Designing a minibinder for a winged helix-turn-helix regulator

The target is a winged helix-turn-helix transcriptional regulator from Candidatus Micrarchaeota, and the sequence used here may be just one domain of it. The site spans helix and strand, with a hydrophobic patch bordered by charged and polar residues.

Target sequence: MKRDEKDSRIISLLKKNSRASNTEIAQSVGLSEGAVRQRIKSLLQKGTIKRFTIETSSEASNQAIVLVKAKRNTKKMMREITTLPGFRSGFEISGAYDACLILSAGSMEQLDNQIDQIRALSTVSDTRTFISLKEW

Starting design, a 68-residue minibinder: DDEVERVFRVLQNSPVGDKVRFVLRNFARDRGGPRFSDVKTDADVRRYLRAALRDPELRRQLRRVRAQ

Backbone model:
């Protein structure tokens, strides 16, 4: 198994179970536990693995999808948006809008305030907002 | 009309009503129009809804929120 194939296999196993031990992964890919640990450390440092996190039910939080259009500079707009406290994730997209944002908050009022903050940015020309009903 | 009254009643119920208010506020902000937050009396709310619910996209969004 090539070196990059072993990294790909490690990532696949962690996607399936992020609590898989280095020992379990090592047995599956034919490496020592220490080699697995160093490869995971390297993948985090390079940003190939961004972070470990949890997935929760959406029932306890209020979420919205917001399409945004930049006035001139999408990269500048995104740098401003990603620093906002309610920002959860987003994608630059190739349509009539320049980005798709996922926002969450503990209340509908807080979520609405986050939308106001986005609309107040000088880099934003337009928004379209959709409340999340059910996460699948 | 029946749809106006259905939405009006939901606005009185706290958890679903909060989502309905969010949809109404953001529909106006996104498209430019009369602000829902300035509507105070029950008669004014009904008048607002009569005009706003002519938009089929808003009707669809509100039906989906109410079906929760």
């Amino acid at each position: 198994m090539k070196r990059d194939e072993k990294d790909s296999r490690i990532i696949s196993l962690l996607k399936k179970n992020s609590r898989a031990s280095n020992t379990e992964i090592a047995q599956s890919v034919g490496l020592s536990e220490g080699a697995v640990r160093q490869r995971i450390k390297s993948l985090l440092q390079k940003g190939t693995i961004k972070r470990f996190t949890i997935e929760t039910s959406s029932e306890a939080s209020n979420q919205a999808i917001v399409l945004v259009k930049a006035k001139r500079n999408t990269k500048k707009m995104m740098r401003e948006i990603t620093t906002l406290p309610g920002f959860r994730s987003g994608f630059e997209i190739s349509g009539a809008y320049d980005a798709c944002l996922i926002l969450s908050a503990g209340s509908m009022e807080q979520l609405d305030n986050q939308i106001d903050q986005i609309r107040a940015l000088s880099t934003v020309s337009d928004t379209r907002t959709f409340i999340s009903l059910k996460e699948w | 009309d029946d749809e106006v009254e259905r939405v009006f009643r939901v606005l009185q119920n706290s958890p679903v009503g909060d989502k309905v208010r969010f949809v109404l506020r953001n529909f106006a902000r996104d498209r430019g129009g009369p602000r829902f937050s300035d509507v105070k009396t029950d008669a004014d709310v009904r008048r607002y809804l009569r005009a706003a619910l002519r938009d089929p996209e808003l009707r669809r969004q509100l039906r989906r929120v109410r079906a929760q």

The target's helical side offers Met108, Leu111, Asp112, Ile115, Asp116 and Arg119. Alongside runs a strand from Thr127 to Ile131, followed by a loop carrying Leu133. The binder meets this surface mainly through helix 2, with helix 4 reaching Leu133. All structures here, and all verdicts on binding, are computed rather than measured. Each trial changes binder residues in the baseline, meaning the best design so far.

What happens when Phe22Met, Asp30Trp and Gln68Gly are made together? Phe22, in helix 2, lies against the target's Met108, Leu111, Asp112, Ile115, Thr129 and Ile131. Asp30, further along that helix, forms a salt bridge with target Arg119 and hydrogen bonds with Thr127 and the Thr129 backbone, while Gln68 at the binder's tail touches target Leu133. The modelled interface deteriorates. No reliable placement of the binder emerges, and the loss cannot be assigned to any one change.

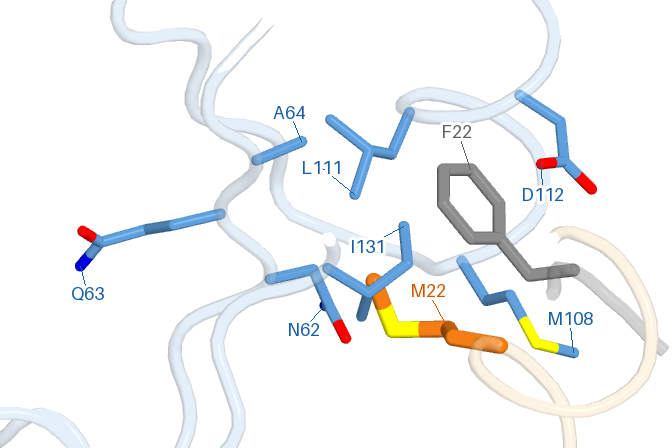
Phe22Met, with the old side chain in gray, the new one in orange, and target residues including Met108, Leu111 and Ile131 in blue. Dashes in these pictures mark polar contacts in a single prediction; the text counts only contacts that most of the models share.

What does Phe22Trp do alone, putting a larger ring where phenylalanine meets the target's hydrophobic patch? The modelled interaction gets weaker, and the binder has no well-defined position. The space between target helix and strand may suit a phenyl ring but not the bulkier indole.

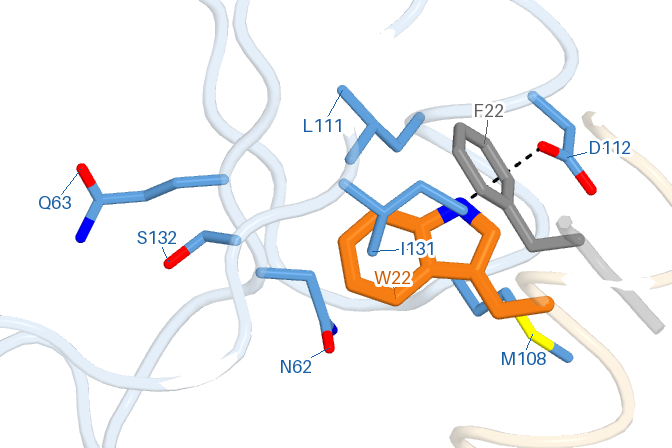
Phe22Trp beside target Met108, Leu111, Asp112 and Ile131.

How does Phe22Met fare with Arg25Asn and Asp30Tyr? Phe22 covers the patch, Asp30 holds the target strand and Arg119, and Arg25 in helix 2 only grazes target Asp112. The modelled interface holds about level, so the baseline stays. The binder shifts: Met22 touches target Asn62, Met108 and Ile131, Asn25 hydrogen-bonds to Asp112, and Tyr30 lies along Arg119 and the strand, bonding to Thr127 and Thr129. These contacts may offset the reduced coverage of the patch.

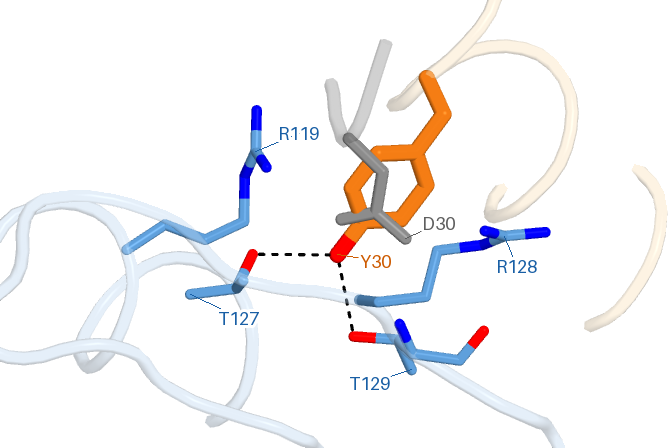
Asp30Tyr with target Arg119, Thr127, Arg128 and Thr129.

What follows from Phe22Trp, Asp30Gln and Gln68Leu, which replace the residues on the target's patch, strand and Leu133 respectively? The modelled interaction weakens, leaving no dependable structure to inspect. Phe22Trp is unfavorable alone and could account for this, so the trial says little about the other changes.

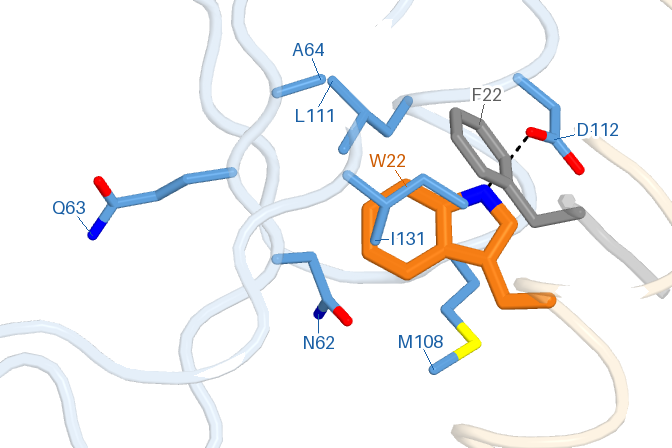
Phe22Trp among target Ala64, Met108, Leu111 and Ile131.

How does the patch around target Leu111, Ile115 and Ile131 respond to Phe22Ile? The modelled interface deteriorates, and the binder's placement becomes uncertain. Hydrophobic character alone seems insufficient, perhaps because a short, branched side chain cannot span the surface that the ring covers.

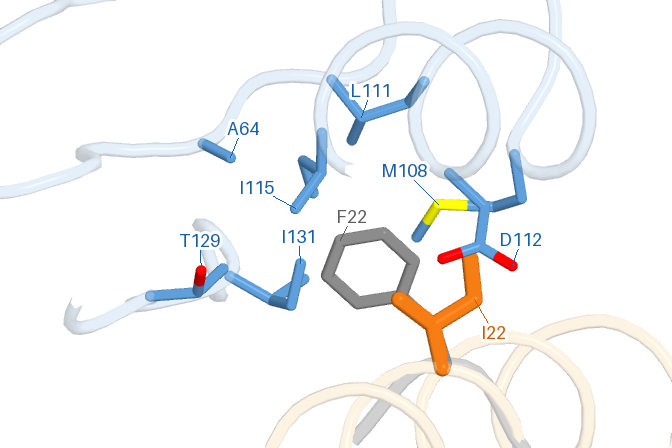
Phe22Ile near target Met108, Leu111, Ile115 and Ile131.

What is the effect of Asp30Ser, Arg64Trp and Gln68Asn? Asp30 bonds to target Arg119 and the strand, while Arg64 in helix 4 and Gln68 both rest on target Leu133. The result is a weaker modelled interaction with no clear binding arrangement. Serine lacks the charge and reach of aspartate, which is a plausible cost, but the changes near Leu133 could also contribute.

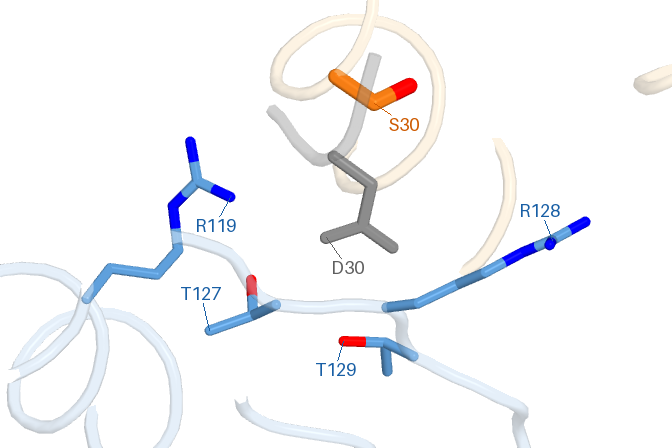
Asp30Ser with target Arg119 and the strand from Thr127 to Thr129.

Where do Phe22Val, Arg25Tyr and Glu57Arg lead? Phe22 fills the patch, whereas Arg25 only brushes target Asp112, and Glu57 in helix 4 scarcely reaches target Phe130. The modelled interface deteriorates, and its new contacts cannot be trusted. Valine is branched like isoleucine and smaller still, making it a reasonable suspect, though it is not tested alone.

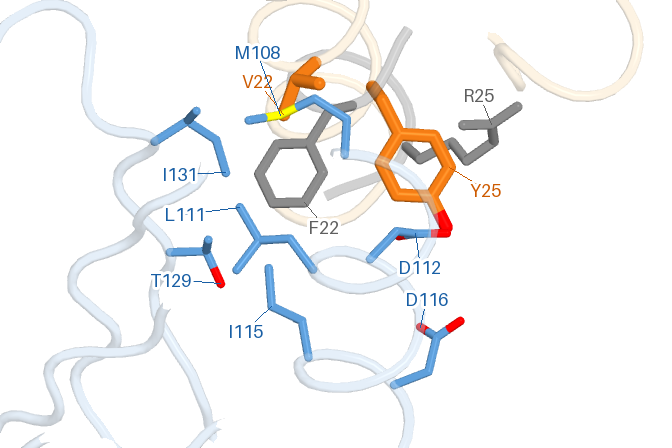
Phe22Val and Arg25Tyr near target Met108, Asp112, Ile115 and Ile131.

Does Asn26Asp make a difference, given that Asn26 in helix 2 hydrogen-bonds to target Asp112 and touches Thr129? It does: the modelled interaction gets weaker, and the binder finds no settled position. The shape is nearly the same, but a hydrogen-bond donor becomes a negative charge, which probably repels Asp112.

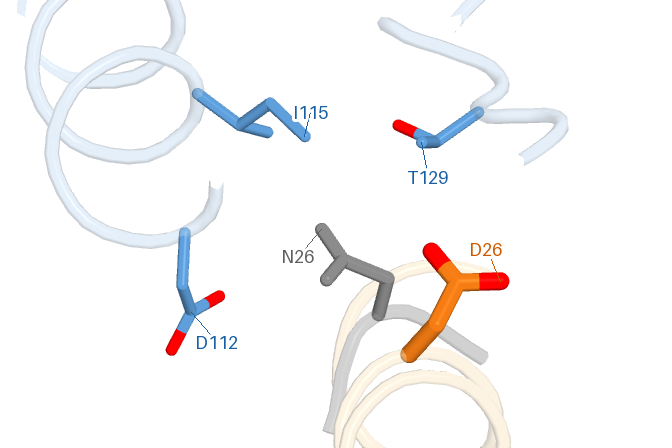
Asn26Asp beside target Asp112, Ile115 and Thr129.

What comes of Lys19Leu, Phe22Ser and Arg25Leu, all in helix 2? Lys19 leans on target Met108, Phe22 occupies the adjoining patch, and Arg25 is at the fringe of target Asp112. The modelled interface deteriorates, with no convincing complex predicted. A small polar serine would leave much of the patch uncovered, although its effect cannot be separated from that of the leucines.

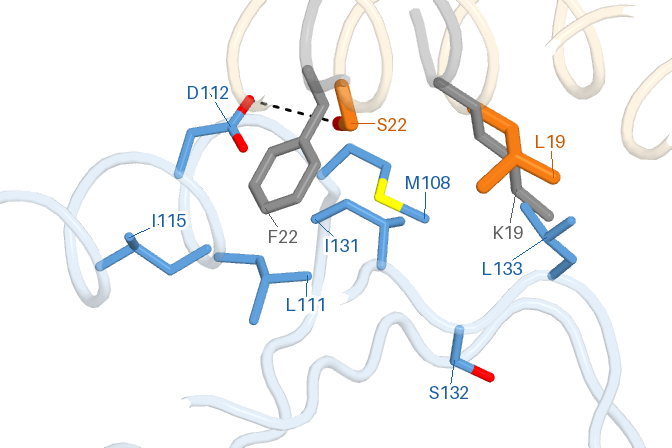
Phe22Ser and Lys19Leu with target Met108, Leu111, Ile115 and Ile131.

What does Asp30Glu do to the residue that pairs with target Arg119 and bonds to Thr127 and the Thr129 backbone? The modelled interface improves, and Asp30Glu enters the baseline. Glu30 keeps those interactions, adds packing and further hydrogen bonding with Thr129, and gains a backbone hydrogen bond with target Arg128. The extra methylene probably lets the same acidic group settle more fully against the strand.

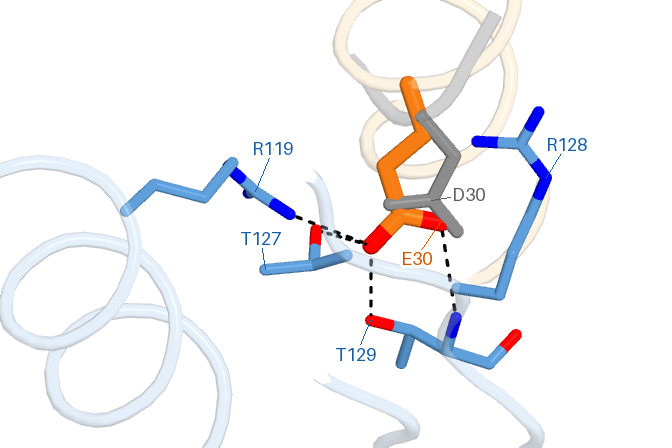
Asp30Glu alongside target Arg119, Thr127, Arg128 and Thr129.

How does Arg29Lys fare? In this baseline, Arg29 of helix 2 forms a salt bridge with target Asp116 and lies against the similarly charged Arg119. The modelled interaction gets stronger, and the change is carried forward. Lys29 has the same partners, while binder Gln61 now touches target Phe130. A smaller positive group may sit more easily beside Arg119, but the contacts do not clearly explain the gain.

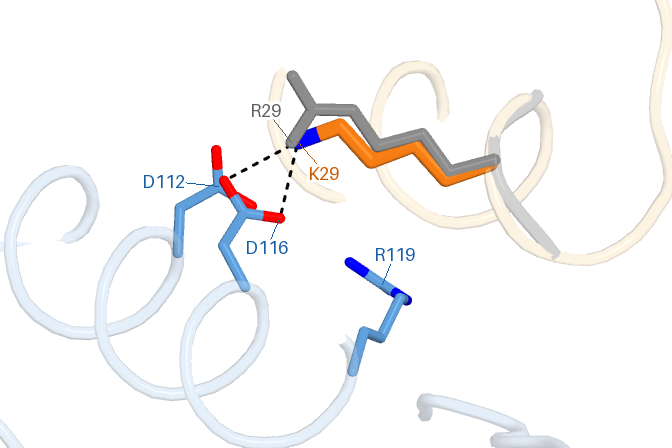
Arg29Lys with target Asp112, Asp116 and Arg119.

What happens with Glu30Tyr, where glutamate bonds to target Arg119, Thr127 and Thr129? The modelled interface deteriorates sharply, and the binder can no longer be placed with confidence. Trading the carboxylate for a bulky ring probably disrupts the fit against the strand. Tyrosine is tolerated in the earlier trial with Met22 and Asn25, but there the binder shifts, and the comparison is with the starting design.

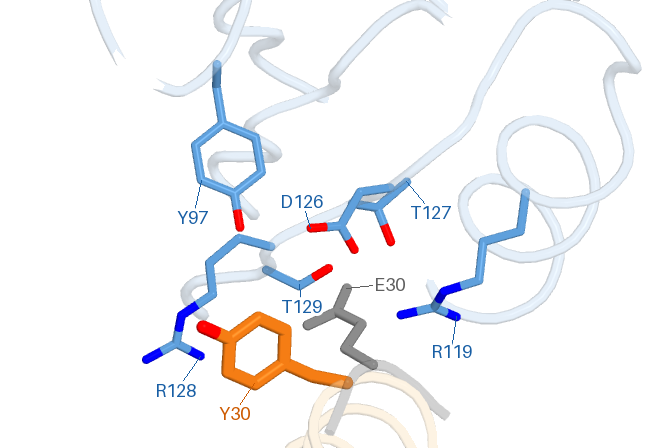
Glu30Tyr near target Tyr97, Arg119, Thr127 and Thr129.

Does Lys19Arg matter, with Lys19 now resting on target Met108 and Ile131? The modelled interaction is essentially unchanged, and the baseline keeps lysine. Arg19 retains that packing and adds a hydrogen bond to the backbone of target Ser132, while binder Gln61 loses touch with Phe130. An added hydrogen bond need not bring a net gain.

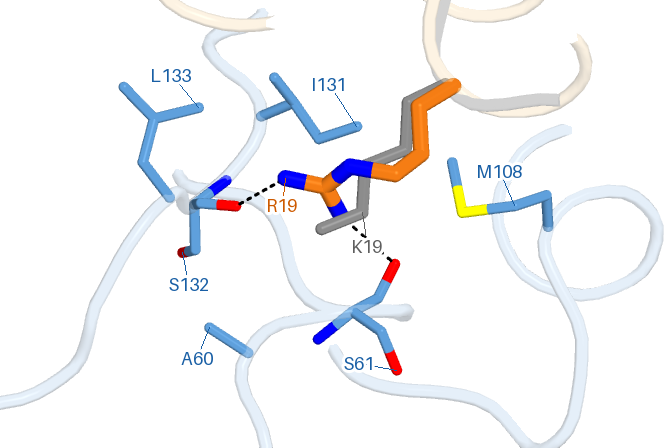
Lys19Arg beside target Met108, Ile131 and Ser132.

What do Asn26Arg, Arg35Pro and Arg50Ala do together? Asn26 at this point hydrogen-bonds to target Asp112 and Arg119 and touches Thr129, while Arg35 in a loop and Arg50 in helix 3 have no lasting contact with the target. The modelled interface improves, and all three changes join the baseline.

Arg26 forms salt bridges with target Asp112 and Asp116 and lies against Ile115 and Thr129, and binder Lys29 gains a salt bridge to Asp112. Pairing with these acids plausibly outweighs bringing another positive charge near target Arg119. Pro35 and Ala50 make no steady contact either, but they could influence the binder's fold or overall charge, so Arg26 cannot take sole credit.

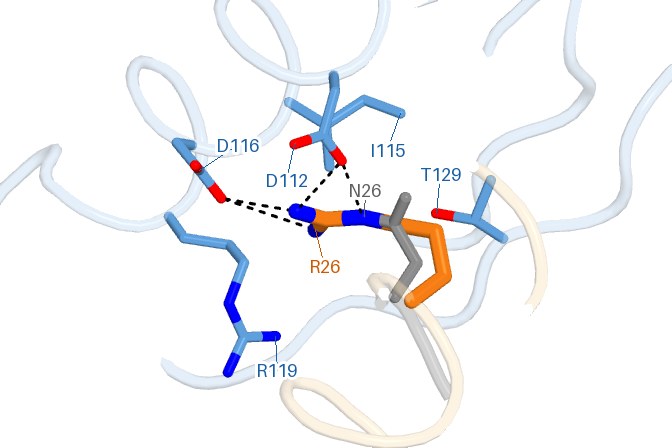
Asn26Arg among target Asp112, Ile115, Asp116, Arg119 and Thr129.

How does Arg26His affect the position that bridges target Asp112 and Asp116? The modelled interaction gets weaker. His26 still touches Ile115 and Thr129 and hydrogen-bonds to Asp112 and Arg119, but the salt bridges from this position disappear, as does the one between binder Lys29 and Asp112. Binder Asp18 and Lys19 also lose contact with target Met108. A shorter, mostly neutral, rigid ring may fit less well here and disturb the seating of the helix.

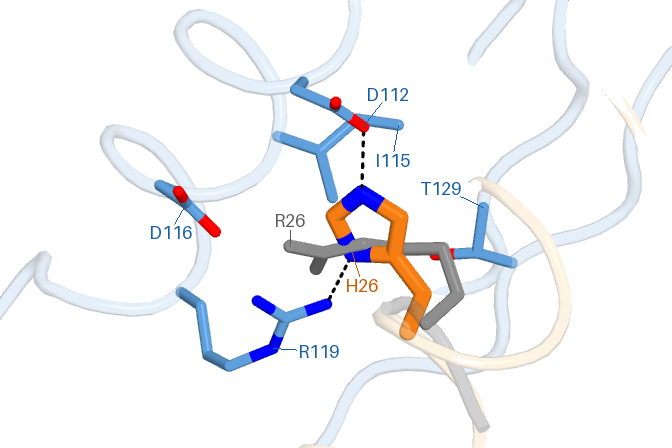
Arg26His with target Asp112, Ile115, Asp116 and Arg119.

What about Lys19Glu, which reverses the charge of a residue lying on target Met108 and Ile131? The modelled interface stays about the same, and the change is not kept. Glu19 touches the same residues. Since lysine, arginine and glutamate perform alike, the carbon stem of the side chain probably matters more than its charged tip.

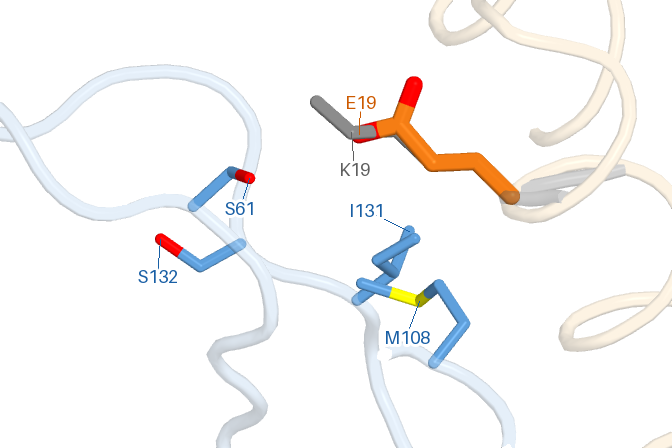
Lys19Glu near target Ser61, Met108, Ile131 and Ser132.

What does Val65Trp do in helix 4, where valine only skims target Ile131 and Leu133? The modelled interface deteriorates. Trp65 does pack against both residues, so the contacts alone do not explain the loss. The large ring may be awkward to accommodate at this edge of the site.

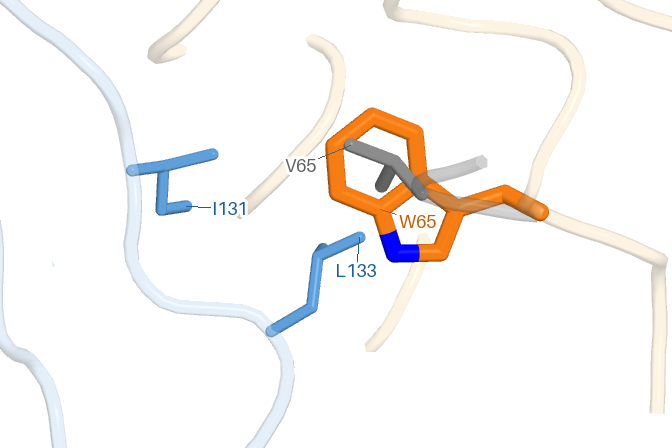
Val65Trp beside target Ile131 and Leu133.

How do Ser14Gly, Arg26Gln and Arg66Ala fare? Arg26 pairs with target Asp112 and Asp116, whereas Ser14 in a loop and Arg66 in helix 4 have no consistent target partner. The modelled interaction holds steady, and the baseline is retained. Gln26 hydrogen-bonds to target Asp112 and Arg119 and touches Thr129, while binder Arg25 picks up a salt bridge to Asp112. A flexible neutral donor, helped by a neighboring charge, may therefore stand in for arginine, although the accompanying changes could mask a difference.

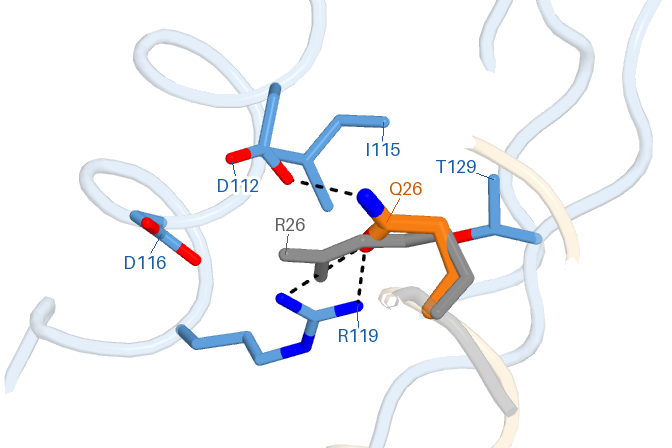
Arg26Gln with target Asp112, Asp116, Arg119 and Thr129.

What results from Glu30Asn, when Glu30 lies along target Thr127, Arg128 and Thr129 and hydrogen-bonds to both threonines? The modelled interaction becomes much weaker. Asn30 bonds only to target Arg119 and loses the strand, and binder Val23 and Arg26 also part from Ile131 and Thr129, respectively. The shorter, neutral amide seems unable to reproduce the carboxylate's hold on the strand, which may help position the whole helix.

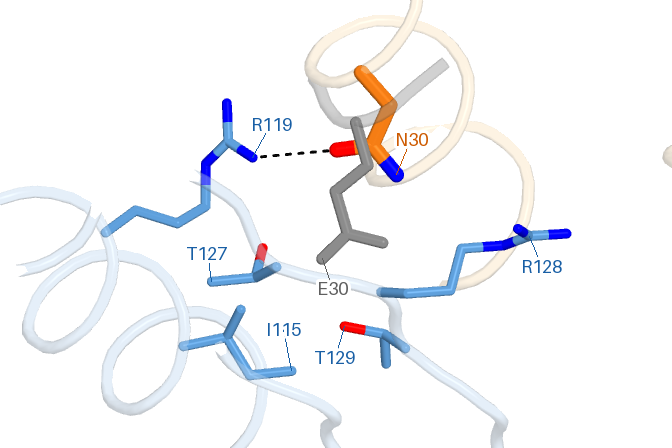
Glu30Asn near target Arg119, Thr127, Arg128 and Thr129.

The best design overall carries Asn26Arg, Arg29Lys, Asp30Glu, Arg35Pro and Arg50Ala. Its modelled interface is far better than that of the starting design and is predicted with confidence.

Final sequence: DDEVERVFRVLQNSPVGDKVRFVLRRFAKERGGPPFSDVKTDADVRRYLAAALRDPELRRQLRRVRAQ

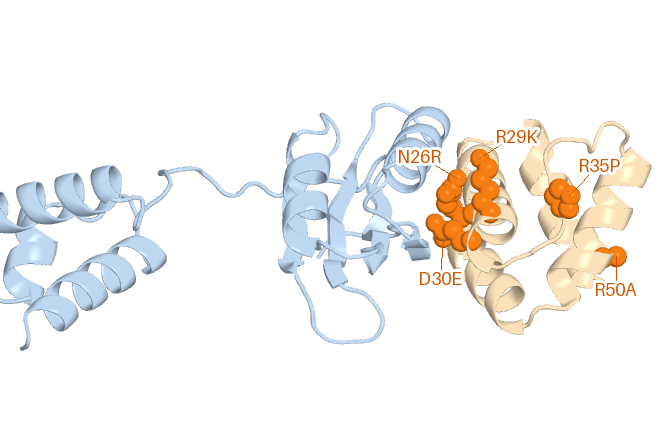
The final complex, with the target in pale blue, the binder in pale orange, and the side chains that differ from the start as orange spheres.

For this target, the predictions favor a binder helix that matches the hydrophobic patch, the acidic pair and the strand together. At binder position 22 they favor phenylalanine, spread across target Met108, Leu111, Ile115 and Ile131 and flanked by binder Asp18, Lys19 and Val23. At position 30 they favor glutamate, bonded to target Thr127 and Thr129. Its salt bridge to Arg119 is absent from the final model, which suggests that the strand is its more important partner.

Opposite target Asp112 and Asp116, the predictions favor long, flexible hydrogen-bond donors: lysine at binder position 29 and arginine at 26, where glutamine is comparable in one combination. Position 19 accepts long side chains of either charge. At the rim, binder Glu57 pairs with target Arg128 and binder Arg64 rests on Leu133, though neither is tested alone.

The predictions argue against a larger ring or a branched side chain at binder position 22, aspartate or histidine at 26, replacing Glu30 with asparagine or tyrosine, and tryptophan at 65. They favor adjusting side-chain reach and charge to the facing target residues over simply adding bulk.